The target was the nitrate reductase delta subunit from Cyanophyceae.

Target sequence: MNLFSRQKADPQKIQTIKTWIGETFHLPSDIPISISQLTCTEPGCPPIETVISIMKTSTETYKIHKAVEEIQYHDISQLKN

Starting antibody Fv, numbered sequentially along each chain: VH: QVQLVQSGAEVKKPGSSVKVSCKASGGTSSSYAFSWVRQAPGQGLEWMGWIDPYYDELNYAQKFQGRVIITADESSNTAYMELNSLKSEDTAVYYCAKVFDDDGSLSFNGFLNGLDIWGQGTMVTVSS VL: DIVLTQTPLSLPVSLGDQASISCRSSQSLLDSIGNLLLHWYLQKPGQSPKLLIYKASNRASGVPDRFSGSGSGTDFTLKISRVEAEDLGVYFCSQGNLGLLKTFGAGTKLELK

Backbone model:
Amino acid sequence: MNLFSRQKADPQKIQTIKTWIGETFHLPSDIPISISQLTCTEPGCPPIETVISIMKTSTETYKIHKAVEEIQYHDISQLKN
Amino acid sequence: QVQLVQSGAEVKKPGSSVKVSCKASGGTSSSYAFSWVRQAPGQGLEWMGWIDPYYDELNYAQKFQGRVIITADESSNTAYMELNSLKSEDTAVYYCAKVFDDDGSLSFNGFLNGLDIWGQGTMVTVSS
Amino acid sequence: DIVLTQTPLSLPVSLGDQASISCRSSQSLLDSIGNLLLHWYLQKPGQSPKLLIYKASNRASGVPDRFSGSGSGTDFTLKISRVEAEDLGVYFCSQGNLGLLKTFGAGTKLELK
Repeated sequence: MNLFSRQKADPQKIQTIKTWIGETFHLPSDIPISISQLTCTEPGCPPIETVISIMKTSTETYKIHKAVEEIQYHDISQLKN
Repeated sequence: QVQLVQSGAEVKKPGSSVKVSCKASGGTSSSYAFSWVRQAPGQGLEWMGWIDPYYDELNYAQKFQGRVIITADESSNTAYMELNSLKSEDTAVYYCAKVFDDDGSLSFNGFLNGLDIWGQGTMVTVSS
Repeated sequence: DIVLTQTPLSLPVSLGDQASISCRSSQSLLDSIGNLLLHWYLQKPGQSPKLLIYKASNRASGVPDRFSGSGSGTDFTLKISRVEAEDLGVYFCSQGNLGLLKTFGAGTKLELK
């Protein structure tokens, strides 16, 4: 049951993050990128994390332990390591 | 309760274009994501593409790439599908459908969700 | 591309029967946040499709509890515990995969014997 309006992120922030991912992973523009924010329940995990999926022939998934609005360029550029 | 109302049936000649509209009304959201799905007579459902105006997302099925143009006008909650270079095999009922809003997570992946509200369909007949 | 294979393509029943419809995906439909991205629709004659089951097992609003969905990864099942006349029509499975493509199975026609 959801008593509140569905929350949405700033679309400019989402687009910026997708751009950073495309640059970091050298992706063609037609590669789908999925971004979700969820609560992390693992021990020692911050309560909010962002999950990024890059949907090539197989899906590559990355987690960033920040809310999507807090993600900075270095959080994305470090994912390739 | 959201309702989707589509423009009326059309009869077209081969080589022409058709533009079908789909207006959302009666809901609480200022912006909806839409898919377009068609069904040829006696056949199954065929996904054509989708648009999310809020996140500026637009994708087409490969089969229709280059012939289909999907747009939206957020101010009127209206989506449009234009299909160019019509052929007789494009004769079908064209549906718009609203992407189901996820209520349990902050998912920005509306294109992955089911289609909870469908328009009444628009018959497009392509004949010489 | 993800292919959805529905079986059977035609399912003749008597009213009151149980019915079981299968949908098999060529790739896993489990997304990165744990959802199974398989949805079921019913299209009654002359009508638009209606959402029955979303994310494999969740009934859409107003759908009777005689409908149930289950599955994992690549194998999904829709069951109707006691078929009623209003349940007749074509059932489609559909996926919204991580590849930004939605596809539909070919459909299963539930019809009277």

All structures and effects on binding described here were estimated by computation, and none has been tested experimentally.

The first design changed heavy-chain Leu106 to Ile in CDR-H3. The leucine lay against target Gln7 and Gln37 and formed a main-chain hydrogen bond with the latter. After this mutation, the predicted affinity was about the same, and the starting antibody remained the reference. Isoleucine lost the packing but kept the hydrogen bond, suggesting that the packing mattered little in this pose.

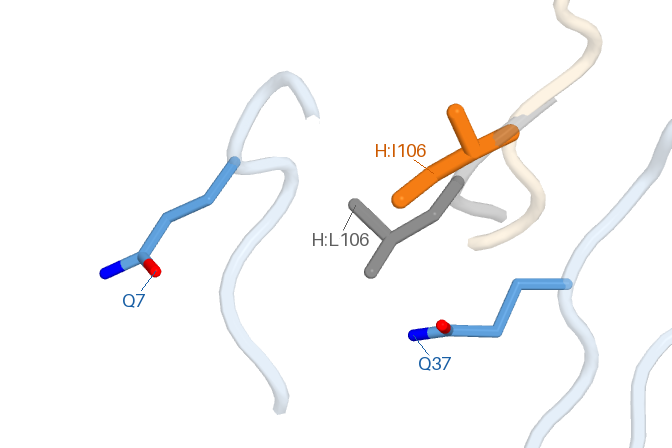
Heavy-chain Leu106 to Ile near target Gln7 and Gln37, with the old side chain gray, the new one orange and target residues blue. Throughout, dashed lines are the polar contacts of just the one model drawn; the description keeps to bonds found in a majority of the models.

The next design combined heavy-chain Tyr54 to Glu with heavy-chain Leu106 to Pro. Tyr54, in CDR-H2, rested on target Lys8, Ala9 and Pro11 and hydrogen-bonded to the Ala9 backbone, while Leu106 met target Gln7 and Gln37. Modelled binding was weaker than that of the reference. No reliable pose emerged. Glutamate lacks an aromatic face and proline cannot donate a backbone hydrogen bond, so either could have been responsible.

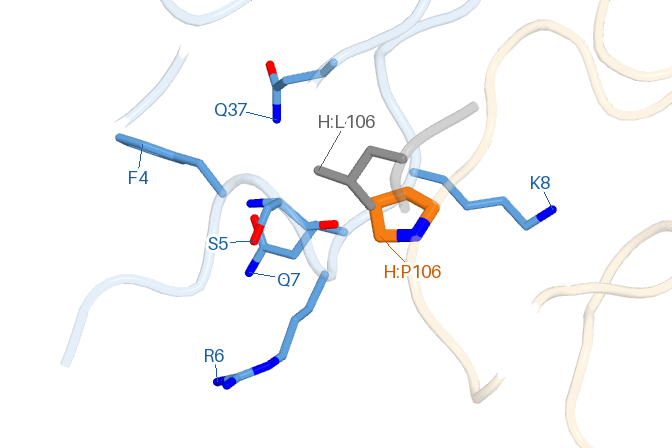
Heavy-chain Leu106 to Pro, with target Phe4 through Lys8 and Gln37.

Heavy-chain Asp103 to Tyr was then paired with light-chain Leu100 to Tyr. The aspartate had no persistent target contact, and the leucine, in CDR-L3, touched target Pro32. Against the reference, this design ranked about equally for predicted binding and was not retained. Tyr103 reached target Arg6 and Tyr100 stayed on Pro32, so the larger rings apparently fitted without net benefit.

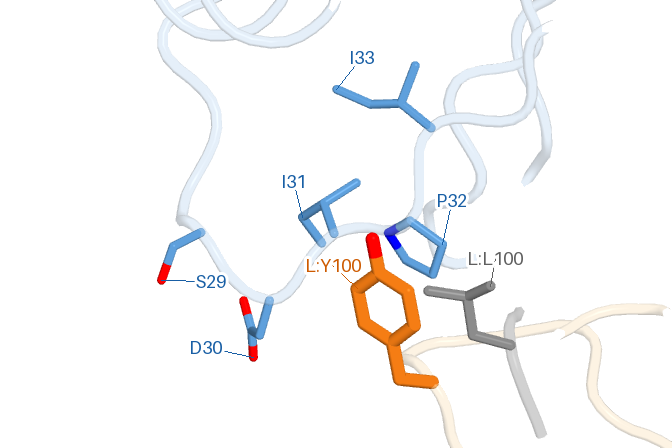
Light-chain Leu100 to Tyr beside target Ser29 through Ile33.

Two CDR-H3 mutations followed, heavy-chain Gly104 to Asn and Phe108 to Tyr. The glycine made no lasting contact, whereas the phenylalanine lay among target Ala9, Ile14, Ile35, Ser36, Gln37 and Val68 and paired its backbone with Ile35. The result was greatly improved predicted binding, and this design became the reference.

In a shifted pose, Asn104 met target Arg6, while Tyr108 packed against Ile14, Lys18 and Ile35, kept the backbone pairing and hydrogen-bonded to Lys18. Heavy-chain Ser107 gained packing on target Ser36 and a hydrogen bond to the Gln37 backbone, and heavy-chain Phe111 reached target Ser34. Heavy-chain Leu106 left target Gln37, and heavy-chain Ser31 lost its bond to target Lys8. Tyrosine plausibly suited a hydrophobic patch bordered by a lysine, although neither mutation was examined alone.

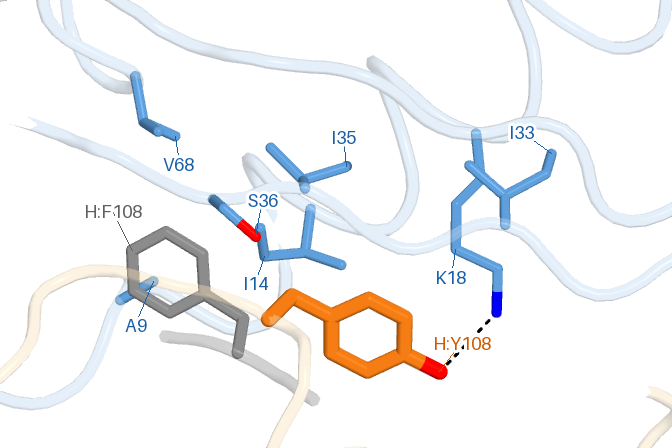
Heavy-chain Phe108 to Tyr among target Ala9, Ile14, Lys18, Ile35 and Val68.

On this background, heavy-chain Tyr108 to Lys was combined with light-chain Ile33 to Leu. The tyrosine engaged target Ile14, Lys18 and Ile35, and the CDR-L1 isoleucine lay on target Ser36, Leu38 and Val51. After these mutations, the computed affinity was much lower. The complex could not be modelled with confidence. Replacing a ring with a positive charge near target Lys18 seemed the likelier cause, but the leucine may have contributed.

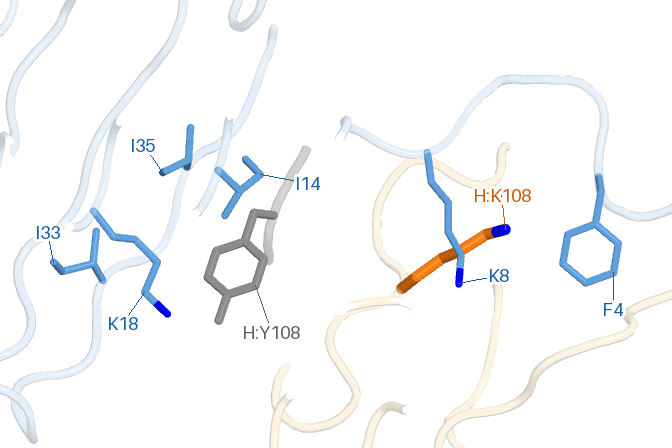
Heavy-chain Tyr108 to Lys overlaid on the reference pose, with target Ile14, Lys18 and Ile35.

Another design carried heavy-chain Leu106 to Arg and Leu112 to Val. In the reference, Leu106 touched target Gln7 and Lys8, and Leu112 touched target Met55. Binding was predicted to be far weaker than that of the reference. No dependable pose was available to explain this. Arginine may have been repelled by target Arg6 and Lys8, or the shorter valine may have lost contact with Met55.

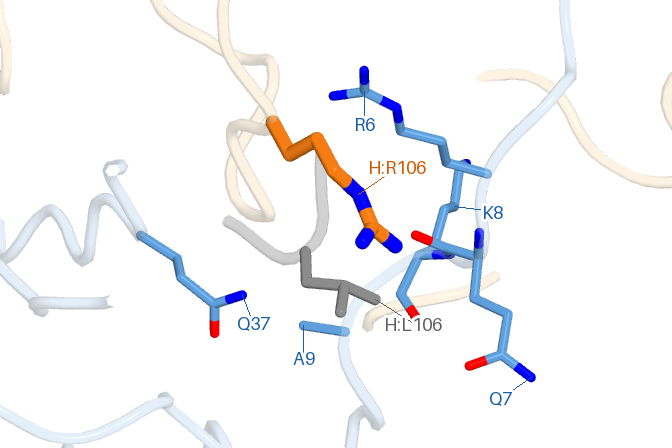
Heavy-chain Leu106 to Arg overlaid on the reference pose, with target Arg6 through Ala9 and Gln37.

Heavy-chain Ser105 to Arg was next joined with light-chain Ser32 to Leu. Ser105 only grazed target Gln7 and Lys8, while Ser32 hydrogen-bonded to target Ser53 and touched Thr61. Compared with the reference, the design ranked lower for predicted binding. Arg105 packed on target Arg6 and Lys8 and formed a backbone bond with Ala9, but placed its charge near Lys8. Leu32 kept target Thr61 but lost the Ser53 bond, and light-chain Ile33 left target Ser36. Charge repulsion or the lost light-chain contacts could each explain the decline.

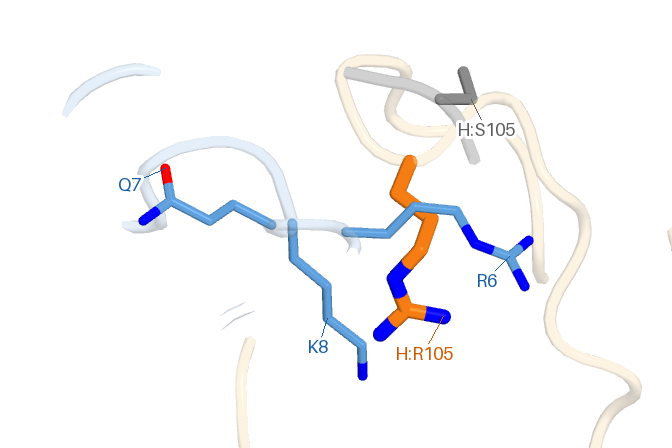
Heavy-chain Ser105 to Arg beside target Arg6, Gln7 and Lys8.

The single mutation heavy-chain Phe111 to Glu replaced the ring resting on target Ser34. The outcome was much poorer predicted binding. Glutamate found no stable partner and the pose moved. Heavy-chain Ser107 lost its contacts with target Ser36 and Gln37, and heavy-chain Tyr108 its hydrogen bond to target Lys18. New backbone bonds from heavy-chain Asn104 and Leu106 to target Thr39 and Gln37 did not compensate, suggesting that the ring helped position the whole loop.

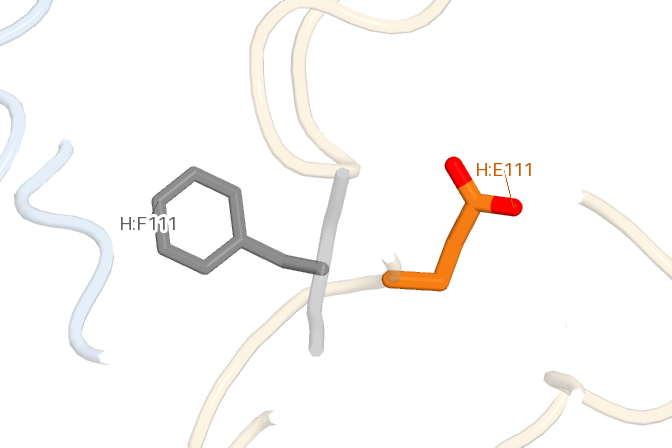
Heavy-chain Phe111 to Glu, with the reference overlaid on the variant's pose and no target residue near enough to draw.

Light-chain Ser32 to Gly removed the side chain at the position that bonded to target Ser53 and touched Thr61. After this mutation, the predicted affinity was higher, and the design became the reference. Glycine bonded to Ser53 through its backbone, and light-chain Leu100 gained contact with target Asp30. A small, flexible residue may have let CDR-L1 settle against the strand, consistent with the earlier leucine design losing this bond.

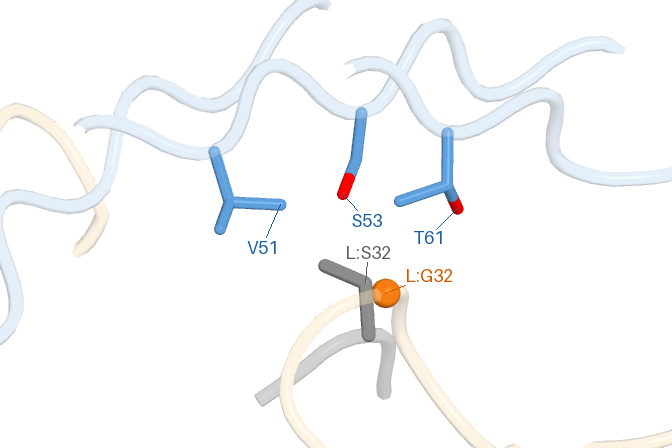
Light-chain Ser32 to Gly near target Val51, Ser53 and Thr61.

Heavy-chain Leu106 to Ile was then combined with heavy-chain Asn109 to Ser. Leu106 now only brushed target Lys8, Ala9, Gln37 and Val68, while Asn109 hydrogen-bonded to target Ser36. Modelled binding was weaker than that of the reference. The pose shifted, with Ile106 touching target Arg6 and pairing with the Gln37 backbone, and Ser109 bonding to target Ile33, Ser34 and Ile35. These gains apparently did not offset heavy-chain Ser107 losing its bond to target Gln37 and heavy-chain Tyr108 leaving target Lys18.

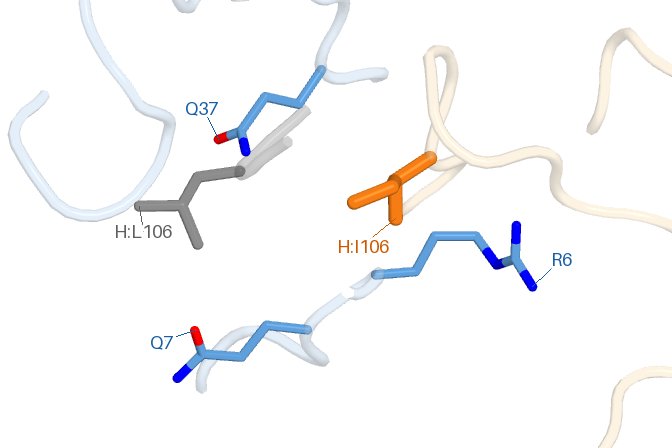
Heavy-chain Leu106 to Ile, with the reference overlaid on the variant's pose, near target Arg6, Gln7 and Gln37.

Heavy-chain Asn109 to Ser was also made alone, shortening the residue bonded to target Ser36. Against the reference, it ranked far lower for predicted binding. Serine barely reached target Ser34, and heavy-chain Phe111 lost its packing there. The longer amide was probably needed to reach Ser36 and steady the neighbouring loop residues.

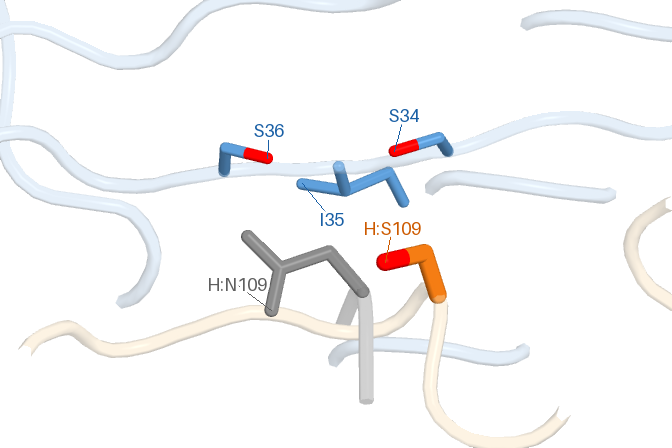
Heavy-chain Asn109 to Ser beside target Ser34, Ile35 and Ser36.

Heavy-chain Leu106 to Ile was likewise isolated, replacing a residue in only glancing contact with target Lys8, Ala9, Gln37 and Val68. The result was much poorer predicted binding. Isoleucine packed on target Ala9 and Gln37 and paired with the Gln37 backbone, while heavy-chain Ser107 lost its own bond there. The starting antibody lacked that Ser107 bond, which may explain why it had tolerated the same mutation. The contacts did not clearly explain why this mutation and Asn109 to Ser each cost more alone than together.

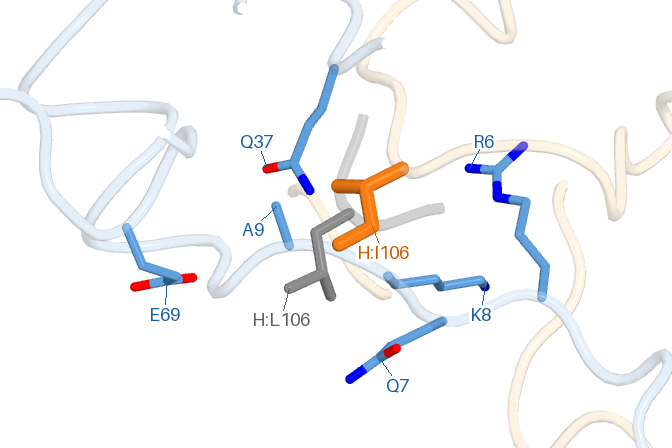
Heavy-chain Leu106 to Ile, with target Arg6 through Ala9, Gln37 and Glu69.

A further design united heavy-chain Asn109 to Ser and Phe111 to Glu, at positions contacting target Ser36 and Ser34, respectively. After these mutations, the computed affinity was much lower. In an altered pose, Ser109 bonded to the backbone of target Ile33 and Ile35, while Glu111 held no consistent contact. Heavy-chain Ser107 and Tyr108 again lost their bonds to target Gln37 and Lys18, suggesting that new bonds elsewhere could not replace that arrangement.

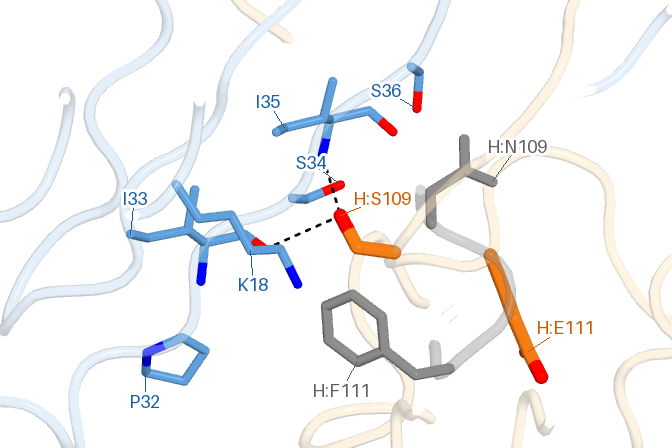
Heavy-chain Asn109 to Ser and Phe111 to Glu, with target Lys18 and Pro32 through Ser36.

In CDR-L3, light-chain Leu98 to Ile accompanied Leu100 to Arg. Leu98 lay against target Met55, and Leu100 against target Asp30 and Pro32. Predicted binding was roughly on par with that of the reference, which was kept. Ile98 only skimmed target Lys56, and Arg100 brought its charge near target Lys18. The contacts did not explain this tolerance, though both positions may have contributed little.

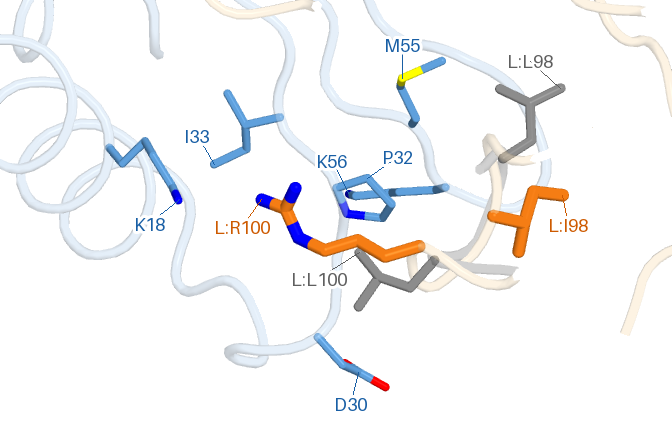
Light-chain Leu98 to Ile and Leu100 to Arg, with target Lys18, Asp30, Pro32, Met55 and Lys56.

Heavy-chain Phe34 to Tyr, in CDR-H1, was paired with heavy-chain Leu106 to Ile. Phe34 had no regular target contact, and Leu106 lightly touched target Lys8, Ala9, Gln37 and Val68. Compared with the reference, this design ranked lower for predicted binding. Tyr34 made no steady contact either, and Ile106 again bonded to target Gln37 as heavy-chain Ser107 let go. A new salt bridge between heavy-chain Asp103 and target Arg6 may have softened the loss relative to isoleucine alone.

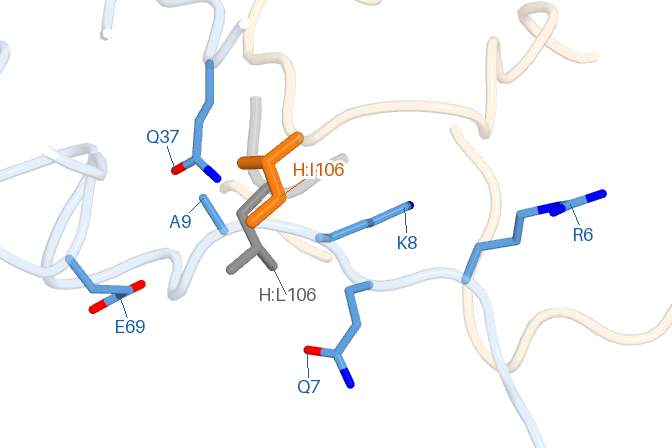
Heavy-chain Leu106 to Ile near target Arg6 through Ala9, Gln37 and Glu69.

The best design overall therefore carried heavy-chain Gly104 to Asn, heavy-chain Phe108 to Tyr and light-chain Ser32 to Gly. It was predicted to bind far better than the starting antibody, with moderate confidence in its modelled interface.

Final sequence: VH: QVQLVQSGAEVKKPGSSVKVSCKASGGTSSSYAFSWVRQAPGQGLEWMGWIDPYYDELNYAQKFQGRVIITADESSNTAYMELNSLKSEDTAVYYCAKVFDDDNSLSYNGFLNGLDIWGQGTMVTVSS VL: DIVLTQTPLSLPVSLGDQASISCRSSQSLLDGIGNLLLHWYLQKPGQSPKLLIYKASNRASGVPDRFSGSGSGTDFTLKISRVEAEDLGVYFCSQGNLGLLKTFGAGTKLELK

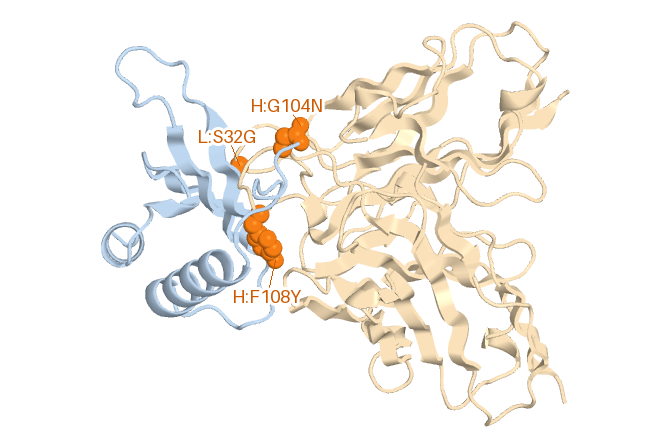
The final complex, with the target pale blue, the binder pale orange and the side chains differing from the start as orange spheres.

The predictions favored a CDR-H3 held along the target strand from Ser34 to Gln37. On the heavy chain, this meant Ser107 bonding to the target Gln37 backbone, Tyr108 spanning target Ile14, Lys18 and Ile35, the amide of Asn109 reaching target Ser36, and the ring of Phe111 covering target Ser34. Heavy-chain Leu106 was preferred in this pose despite its slight contacts. On the light chain, glycine was favored at position 32, opposite target Ser53, while positions 98 and 100 appeared permissive.

Other contacts persisted without being tested individually. Heavy-chain Tyr54 and Tyr55 covered the target surface from Lys8 to Ile14, heavy-chain Glu57 and Asp101 formed salt bridges with target Lys18 and Lys8, and light-chain Ile33 lay on target Leu38 and Val51. The predictions argued against serine at heavy-chain 109, glutamate at 111, and isoleucine at 106 once the Ser107 bond had formed. More tentatively, since each came with another mutation, they disfavored positive side chains at heavy-chain 105, 106 and 108, near the target's own basic residues.